The target was an IrrE N-terminal-like domain-containing protein from Weissella.

Target sequence: MDFSELEERIDTQINAAGIGMVYEELEPYDPDIVFIREGKHPLIVINALSATGIPVVARKAHELSHVLDGDGSARSYTFSIGFKNSAERIANRGMVWRLAKIIYEDIPLENRNYYDFMNWFNLPSDFEAIVEESVRHA

Starting antibody Fv, with heavy (H:) and light (L:) chains each numbered sequentially: VH: EVQLVESGAEVKKPGSSVKVSCKASGGTSDSPSVSWVRQAPGQGLEWMGRIFPELGITRYAQKFQGRVTITADESTSTAYMELSSLRSEDTAVYYCARIVGITLYNAEIYWGQGTTVTVSS VL: QSALTQPASVSGSLGQSVTISCTGTSSEFGYHAKISWYQQHPGKAPNLMIYDTNRASGVSNRFSGSKSGNTASLTISGLQAEDEADYYCSSRGLNGLQVFGGGTKLTVL

Here is the predicted structure of the unmutated complex.
């Protein structure tokens, strides 16, 4: 699937929120990271060499959701597809919501398939409930 | 207004080292990285390396690998470039540069005034 | 090592337009790479003119940048005497390394 238009839409949201973004070649399994910096613009760092298998647009939306949906209590967050703590649950829900809003904005409900969404973004089954809800209501 | 102030000019002997400082005020404290660029007399711009202090990452051009060390002190908003084993061809103006407004659609870059390093016997 | 290719010199008459080219490899001109243009007058630090395809703050609209394939172009319209300077393109790739072009001397006739 060509995500280039979707990525452009997410990049536009990142820019509109005043969030800086840079790419770096980190170790393949090093996560992306967002810095919540007091007195500075937030900064997203995308691992250009990521071996996670999650498309870059989803990882960007996840970090964006830490900034937009989080309470700002931590100085940084790393990309994770887990649901272990409230910050990651919030960011993963925000990621799914922001992607679904773009993908399905002009698609009638009867033509939406949330399993397709999960496959496009290589999401584990733990995401099924939030993906189904987000795709239904997008 | 963003301002970058570099340390003063230096005259060095071959084989010695030089350490140039670059202190920022204003908006450059937002910058994620500091780059170092030099220019020999009558020559073009030559990128030496950069530091990304928040990640603890430094990158060097292959030409300078092993001779250059770039560091930063975030508490003073100051970056440093040290070049060792100096040769006459290292005679140049050394600039620091910082990027401000690091969005995909808005990048501004500010330069220090330049530090002249002269390497002569 | 990789360097961006620029013509050594270009010239134009007052009021004319000139275009300076900058060519690199596909890695230097990849999707996320930023191509910038700097103006340098003798004895001065370089000055950012164009980042990607956008003019830097305070830069005249006579300056414009474009990118197509592995070539970036700086166009200066309505040439003025003050435009006589050296011009450098630069690319920053995803590997965090930066390269400059060799520079182009613009002469205004």
């Amino acid at each position: 699937m060509d995500f280039s238009e979707l990525e452009e839409r997410i990049d536009t949201q990142i820019n509109a929120a005043g969030i800086g973004m840079v790419y770096e070649e980190l170790e393949p399994y090093d996560p992306d990271i967002v810095f919540i910096r007091e007195g500075k613009h937030p900064l997203i760092v995308i691992n250009a060499l990521s071996a996670t298998g999650i498309p870059v647009v989803a990882r960007k939306a996840h970090e964006l959701s830490h900034v937009l949906d989080g309470d700002g209590s931590a100085r940084s967050y790393t990309f994770s597809i887990g649901f272990k703590n409230s910050a990651e649950r919030i960011a993963n829900r925000g990621m799914v919501w922001r992607l679904a809003k773009i993908i399905y904005e002009d698609i009638p409900l009867e033509n939406r398939n949330y399993y397709d969404f999960m496959n496009w973004f290589n999401l584990p089954s733990d995401f099924e409930a939030i993906v189904e809800e987000s795709v239904r209501h997008a | 207004e963003v301002q970058l102030v570099e340390s003063g000019a230096e005259v060095k002997k071959p084989g010695s080292s030089v350490k140039v400082s670059c202190k920022a005020s204003g908006g450059t404290s937002d910058s994620p990285s500091v780059s170092w660029v030099r220019q020999a007399p009558g020559q073009g711009l030559e990128w030496m390396g950069r530091i990304f202090p928040e990640l603890g990452i430094t990158r060097y051009a292959q030409k300078f690998q092993g001779r250059v060390t770039i560091t930063a002190d975030e508490s003073t908003s100051t970056a440093y470039m040290e070049l060792s084993s100096l040769r006459s061809e290292d005679t140049a103006v050394y600039y620091c540069a910082r990027i401000v407004g690091i969005t995909l659609y808005n990048a501004e870059i500010y330069w220090g005034q330049g530090t002249t390093v002269t390497v002569s016997s | 090592q990789s360097a961006l290719t620029q013509p050594a010199s270009v010239s134009g008459s007052l009021g004319q337009s000139v275009t300076i080219s900058c060519t690199g490899t596909s890695s230097e001109f990849g999707y996320h790479a930023k191509i910038s243009w700097y103006q340098q007058h003798p004895g001065k630090a370089p000055n950012l003119m164009i980042y990607d395809t956008n003019r830097a703050s305070g830069v005249s609209n006579r300056f414009s940048g474009s990118k197509s394939g592995n070539t970036a172009s700086l166009t200066i319209s309505g040439l003025q005497a003050e435009d006589e300077a050296d011009y450098y393109c630069s690319s920053r790739g995803l590997n965090g390394l930066q390269v400059f072009g060799g520079g182009t001397k613009l002469t205004v006739l």

All structures and binding effects described here were predicted by computation, and none was measured in the laboratory.

The first step was H:F52→H in CDR-H2, where the phenylalanine had rested against V22, E24, L43 and V45 of the target (whose residues carry no prefix). The predicted interaction between the target and this variant suffered severely. No reliable pose emerged, and the largely hydrophobic strand surface probably suited a polar imidazole less well than a phenyl ring.

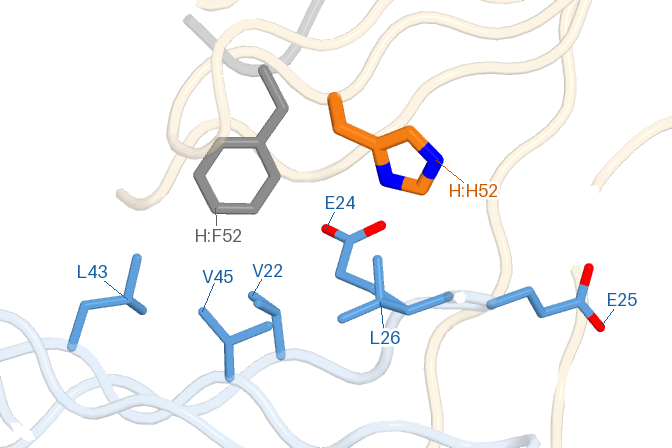
H:F52→H near target V22, E24, L43 and V45, with the old side chain in gray, the new one in orange and target residues in blue. Only one of the repeated predictions is pictured each time, with dashes for its possible hydrogen bonds; the text goes by what most predictions agree on, which may be fewer bonds.

The substitution H:L104→V shortened a CDR-H3 side chain that had packed against M21. Following this change, the complex showed improved predicted binding, and the variant became the baseline. The valine contacted D11, I14 and N15 as well as M21, while H:I102 reached V22 and L:G96 gained a backbone hydrogen bond to E25, although H:D30 and L:N95 lost some contacts. The compact, β-branched side chain seemed to fit better between the target's helix and strand.

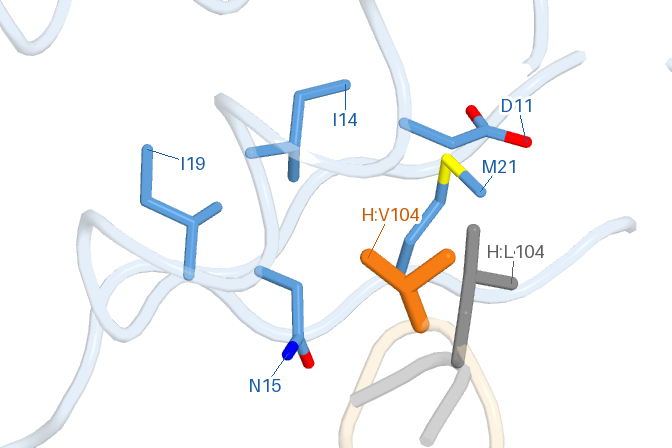
H:L104→V among target D11, I14, N15, I19 and M21.

Next, H:E54→V replaced a CDR-H2 glutamate that had lain against F35 and formed a salt bridge with R37. Carrying this substitution, the binder was predicted to interact far more weakly than the baseline. It could not be placed with confidence, plausibly because valine offered neither the charge to pair with R37 nor the reach of glutamate.

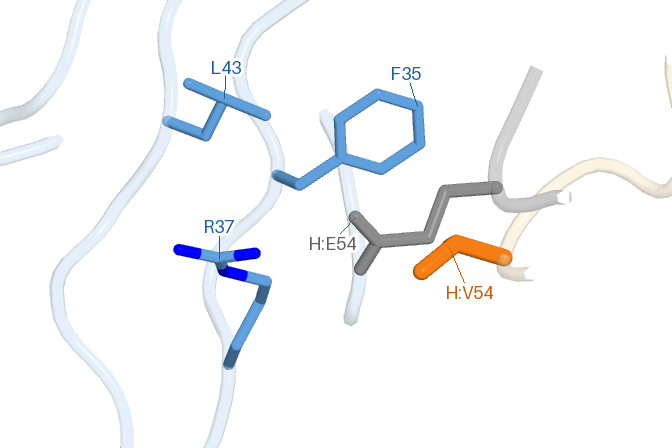
H:E54→V laid onto the earlier pose, beside target F35, R37 and L43.

H:F52→L was then combined with L:G96→N in CDR-L3. In the baseline, the phenylalanine touched V22, E24 and V45, and the glycine backbone bonded to E25. On my reading of the prediction, the pair was a large loss for binding. Leucine retained only V22, and H:V104 lost D11 and I14, although the asparagine hydrogen-bonded to E24 and the Y23 backbone. Loss of the broad ring may have outweighed these bonds, but the two effects were not separated.

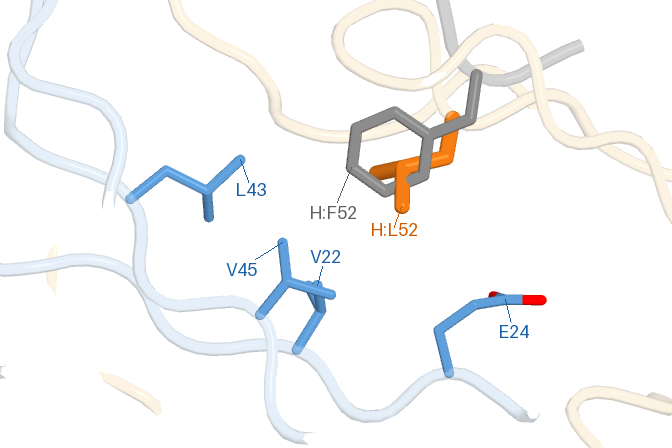
H:F52→L facing target V22, E24, L43 and V45.

The fifth step joined H:V104→N, at the valine contacting D11, I14, N15 and M21, with L:K34→R, at a CDR-L1 lysine lacking any stable target contact. Per the model, binding moved sharply downward from the baseline. Neither new residue engaged the target consistently, and H:I102 shifted from V22 toward G18, G20 and H41. A polar amide was probably a poor partner for I14 and M21.

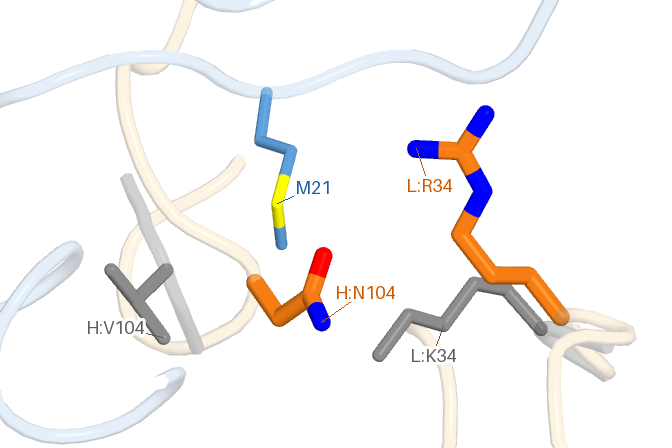
H:V104→N and L:K34→R with target M21, the old binder laid onto the new pose.

H:V104→N was also paired with L:L94→R, changing the same valine and a CDR-L3 leucine whose backbone bonded to E25. The modelled interaction with the target suffered greatly. The arginine kept that bond and packed against E25, but the asparagine only grazed M21, which suggested that lost packing at H:104 was the main cause.

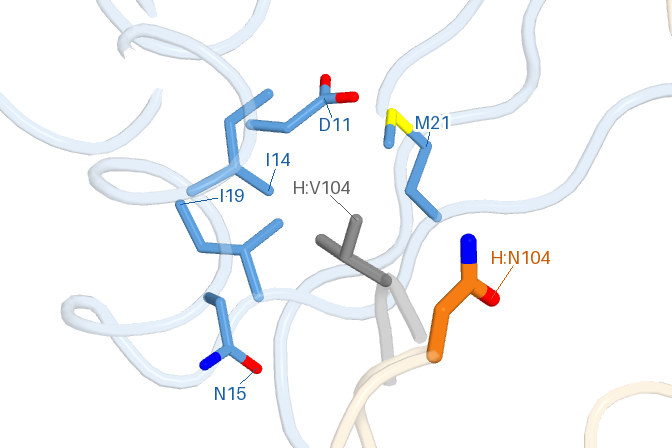
H:V104→N among target D11, I14, N15, I19 and M21.

H:T103→S and L:Y31→P altered two marginal contacts: the CDR-H3 threonine had brushed N15, G20 and M21, and the CDR-L1 tyrosine V56. Following these substitutions, the complex showed severely impaired predicted binding. The serine hydrogen-bonded to N15, the proline made no lasting contact, and H:V104 lost D11 and I14. Either removing a β-branch or introducing a rigid proline could have reshaped the loops.

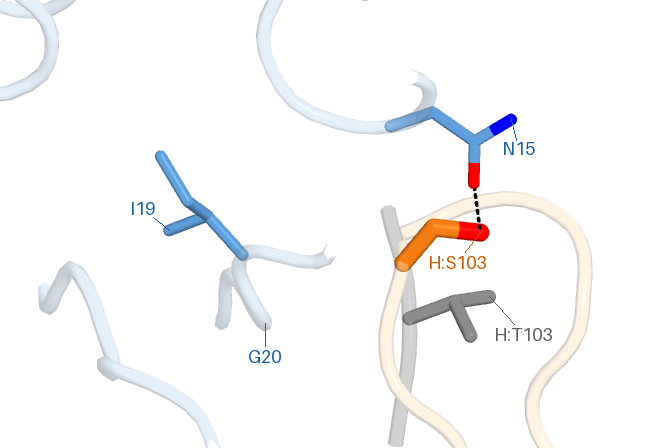
H:T103→S beside target N15, I19 and G20.

The eighth step introduced H:D30→W in CDR-H1 and H:L55→K in CDR-H2. The aspartate had formed a salt bridge with R37, and the leucine had packed against E24 and F35. Carrying both, the binder formed a much weaker computed interaction than the baseline. No dependable pose was obtained; the lost charge pair and a new charge beside F35 were both plausible causes.

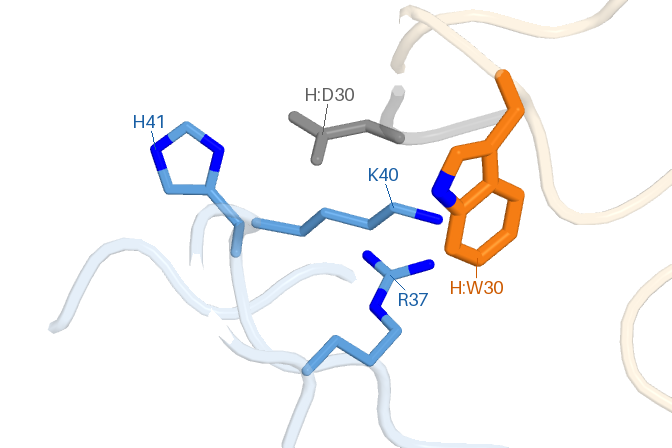
H:D30→W laid onto the earlier pose, near target R37, K40 and H41.

H:Y105→D and L:N95→G replaced a CDR-H3 tyrosine lying against N15 and a CDR-L3 asparagine whose backbone bonded to E25. I read the computed result as a heavy loss for binding. The aspartate found no stable partner, the glycine scarcely reached E25, and H:V104 lost I14 and N15. Repulsion from E8 and D11 on the helix may have contributed, as may the flexibility of glycine.

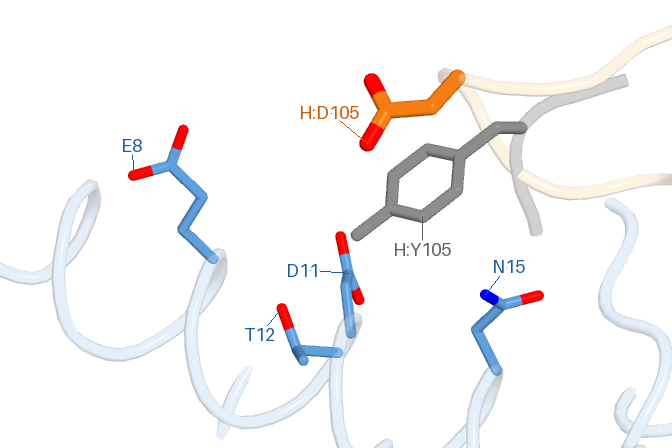
H:Y105→D facing target E8, D11, T12 and N15.

H:Y105→F removed the hydroxyl from the same tyrosine beside N15, while H:I57→T changed a CDR-H2 residue in light contact with E24 and L26. According to the model, binding fell far below the baseline. The phenylalanine packed against D11, T12 and N15 and the threonine grazed L26, but L:N95 and L:G96 lost their backbone bonds to E25. Contacts at the substituted sites did not explain so large a decline.

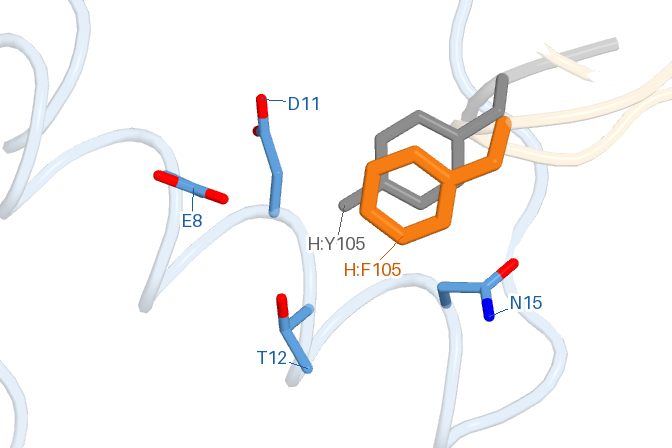
H:Y105→F alongside target E8, D11, T12 and N15.

H:E54→W and L:R92→W followed. The glutamate had engaged F35 and R37, while the CDR-L3 arginine had formed a salt bridge with E24 and a hydrogen bond to the Y23 backbone. The predicted interaction between the target and this variant suffered badly. Its pose remained uncertain, perhaps because the bulky indoles crowded the interface as well as removing charge.

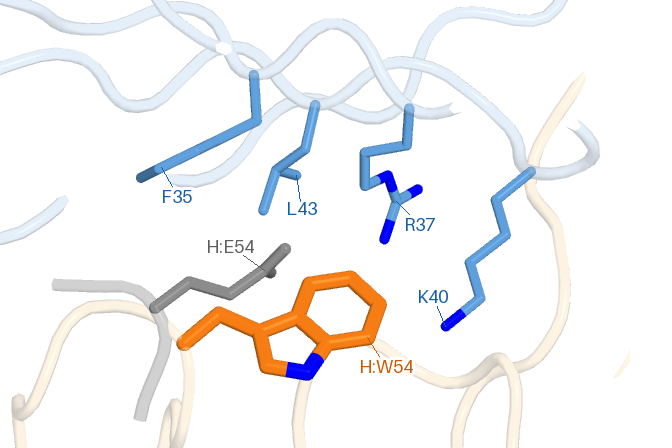
H:E54→W near target F35, R37, K40 and L43.

The twelfth step changed only the tyrosine against N15, through H:Y105→H. Following this substitution, the modelled complex showed greatly impaired binding. The histidine hydrogen-bonded to E8, but H:V104 lost I14, N15 and M21. The tyrosine therefore appeared to help seat its neighbour, a role that the new polar contact did not replace.

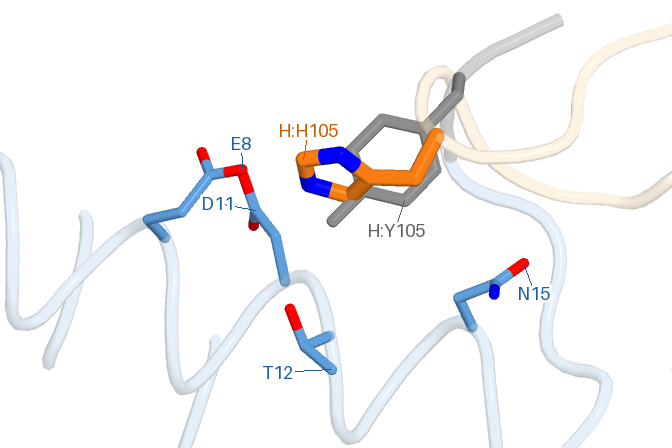
H:Y105→H beside target E8, D11, T12 and N15.

H:S29→F and L:G96→A enlarged a CDR-H1 serine touching K40 and the glycine bonded to E25. With both in place, the binder was expected to hold the target far more weakly than the baseline did. No convincing arrangement of the complex was found. Either site may have lacked room, or CDR-L3 may have needed a backbone conformation favoured by glycine.

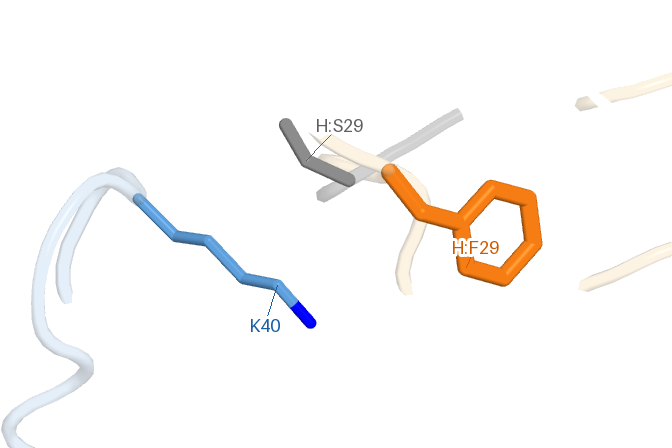
H:S29→F next to target K40.

L:R92→P and L:L94→R were made together in CDR-L3, replacing the arginine that engaged Y23 and E24 and the leucine whose backbone bonded to E25. As I interpreted the prediction, this was a gain for binding, and the variant, which retained H:V104, became the baseline. The proline had no persistent target contact, the new arginine only skimmed E25, and L:G96 lost its bond to E25. The contacts thus did not explain the gain, although proline may have stiffened the loop in a useful shape.

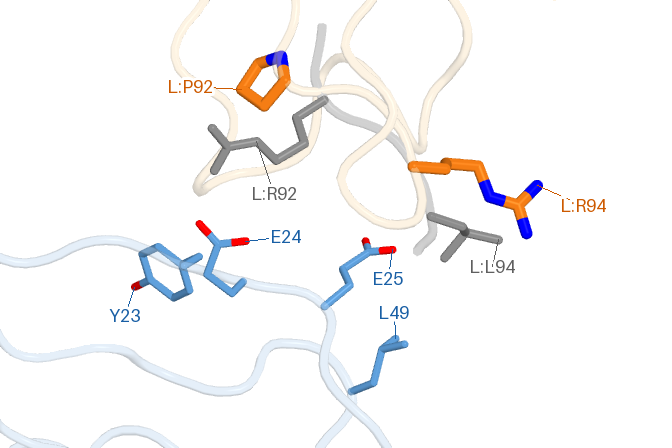
L:R92→P and L:L94→R near target Y23, E24, E25 and L49.

On this baseline, H:V104→N was made alone, at the valine still contacting D11, I14, N15 and M21. Per the model, binding moved steeply downward. The asparagine made only glancing contact with D11 and M21, and H:I102 lost V22, while H:D30 gained hydrogen bonds to H41. Since the two side chains are similar in size, this result pointed to a need for valine's nonpolar surface and shape.

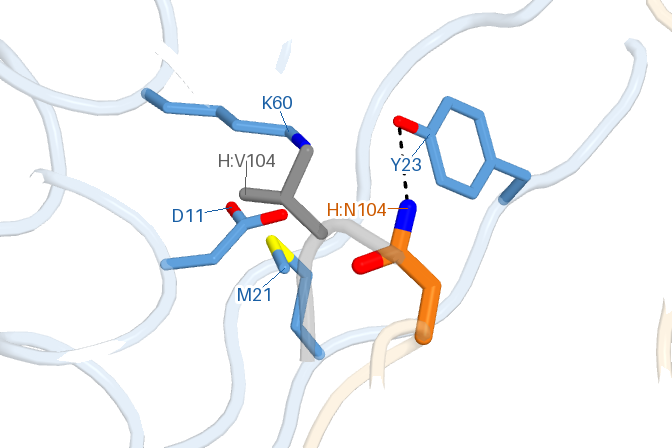
H:V104→N with target D11, M21, Y23 and K60, the old binder laid onto the new pose.

H:V104→N was then coupled with L:N95→S, altering the same valine and the asparagine with a backbone bond to E25. The computed interaction with the target suffered heavily. The serine packed against E25 without that bond, H:N104 hardly met M21, and H:I102 again lost V22. The serine apparently could not offset the lost CDR-H3 packing.

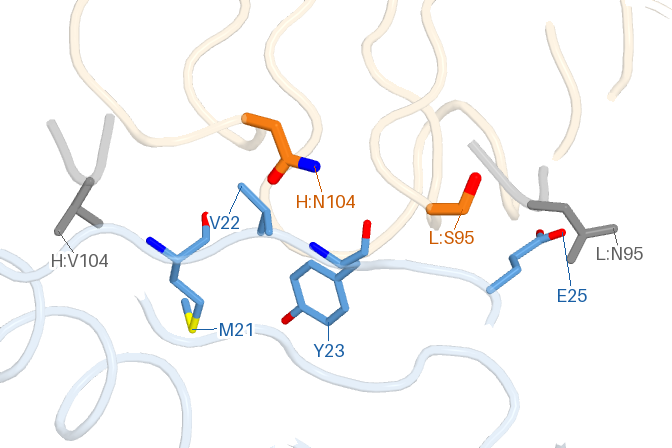
H:V104→N and L:N95→S with target M21, V22, Y23 and E25, the old binder laid onto the new pose.

The best design overall came from the fourteenth step and carried H:L104→V, L:R92→P and L:L94→R. It was predicted to bind far better than the starting antibody, and its interface was modelled with confidence.

Final sequence: VH: EVQLVESGAEVKKPGSSVKVSCKASGGTSDSPSVSWVRQAPGQGLEWMGRIFPELGITRYAQKFQGRVTITADESTSTAYMELSSLRSEDTAVYYCARIVGITVYNAEIYWGQGTTVTVSS VL: QSALTQPASVSGSLGQSVTISCTGTSSEFGYHAKISWYQQHPGKAPNLMIYDTNRASGVSNRFSGSKSGNTASLTISGLQAEDEADYYCSSPGRNGLQVFGGGTKLTVL

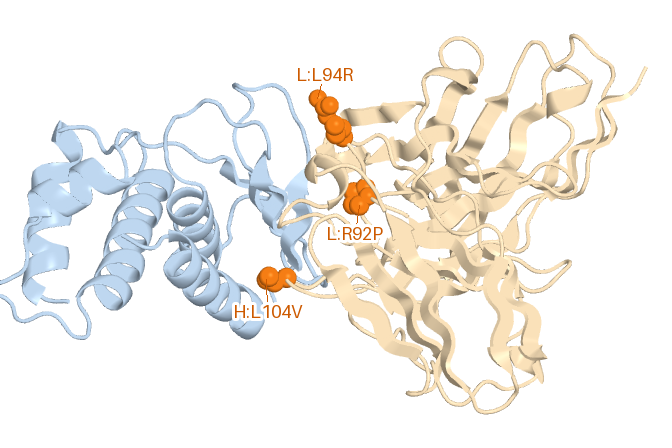
The whole final complex, with the target in pale blue, the binder in pale orange and the side chains from H:L104→V, L:R92→P and L:L94→R as orange spheres.

Taken together, the predictions favoured a compact hydrophobic residue at H:104, seated against D11, I14, N15 and M21. Valine outperformed leucine, and every variant with asparagine fared far worse. Beside it, the best design placed H:I102 against G20 and V22 and kept tyrosine at H:105 against N15. On the target's strands, the predictions favoured phenylalanine at H:52 by E24, glutamate at H:54 by F35 and leucine at H:55 against E24, F35 and V45, although the H:E54 salt bridge to R37 was not evident in the final model. Polar anchors came from H:R50 to E24, H:R59 and L:N95 to E25, and H:S29 to K40, with further packing from H:P32 on L43 and L:H32 on Y23; none of these was varied alone.

In CDR-L3, proline at L:92 and arginine at L:94 were favoured as a pair, with neither shown to be responsible. The predictions argued against histidine at H:52 or H:105 and valine at H:54, and less directly, through paired substitutions, against bulky aromatics at H:29, H:30 or H:54 and lysine at H:55. They also weighed against trading hydrophobic packing for polar contacts, since new hydrogen bonds never rescued a variant in which H:104 had lost its seat.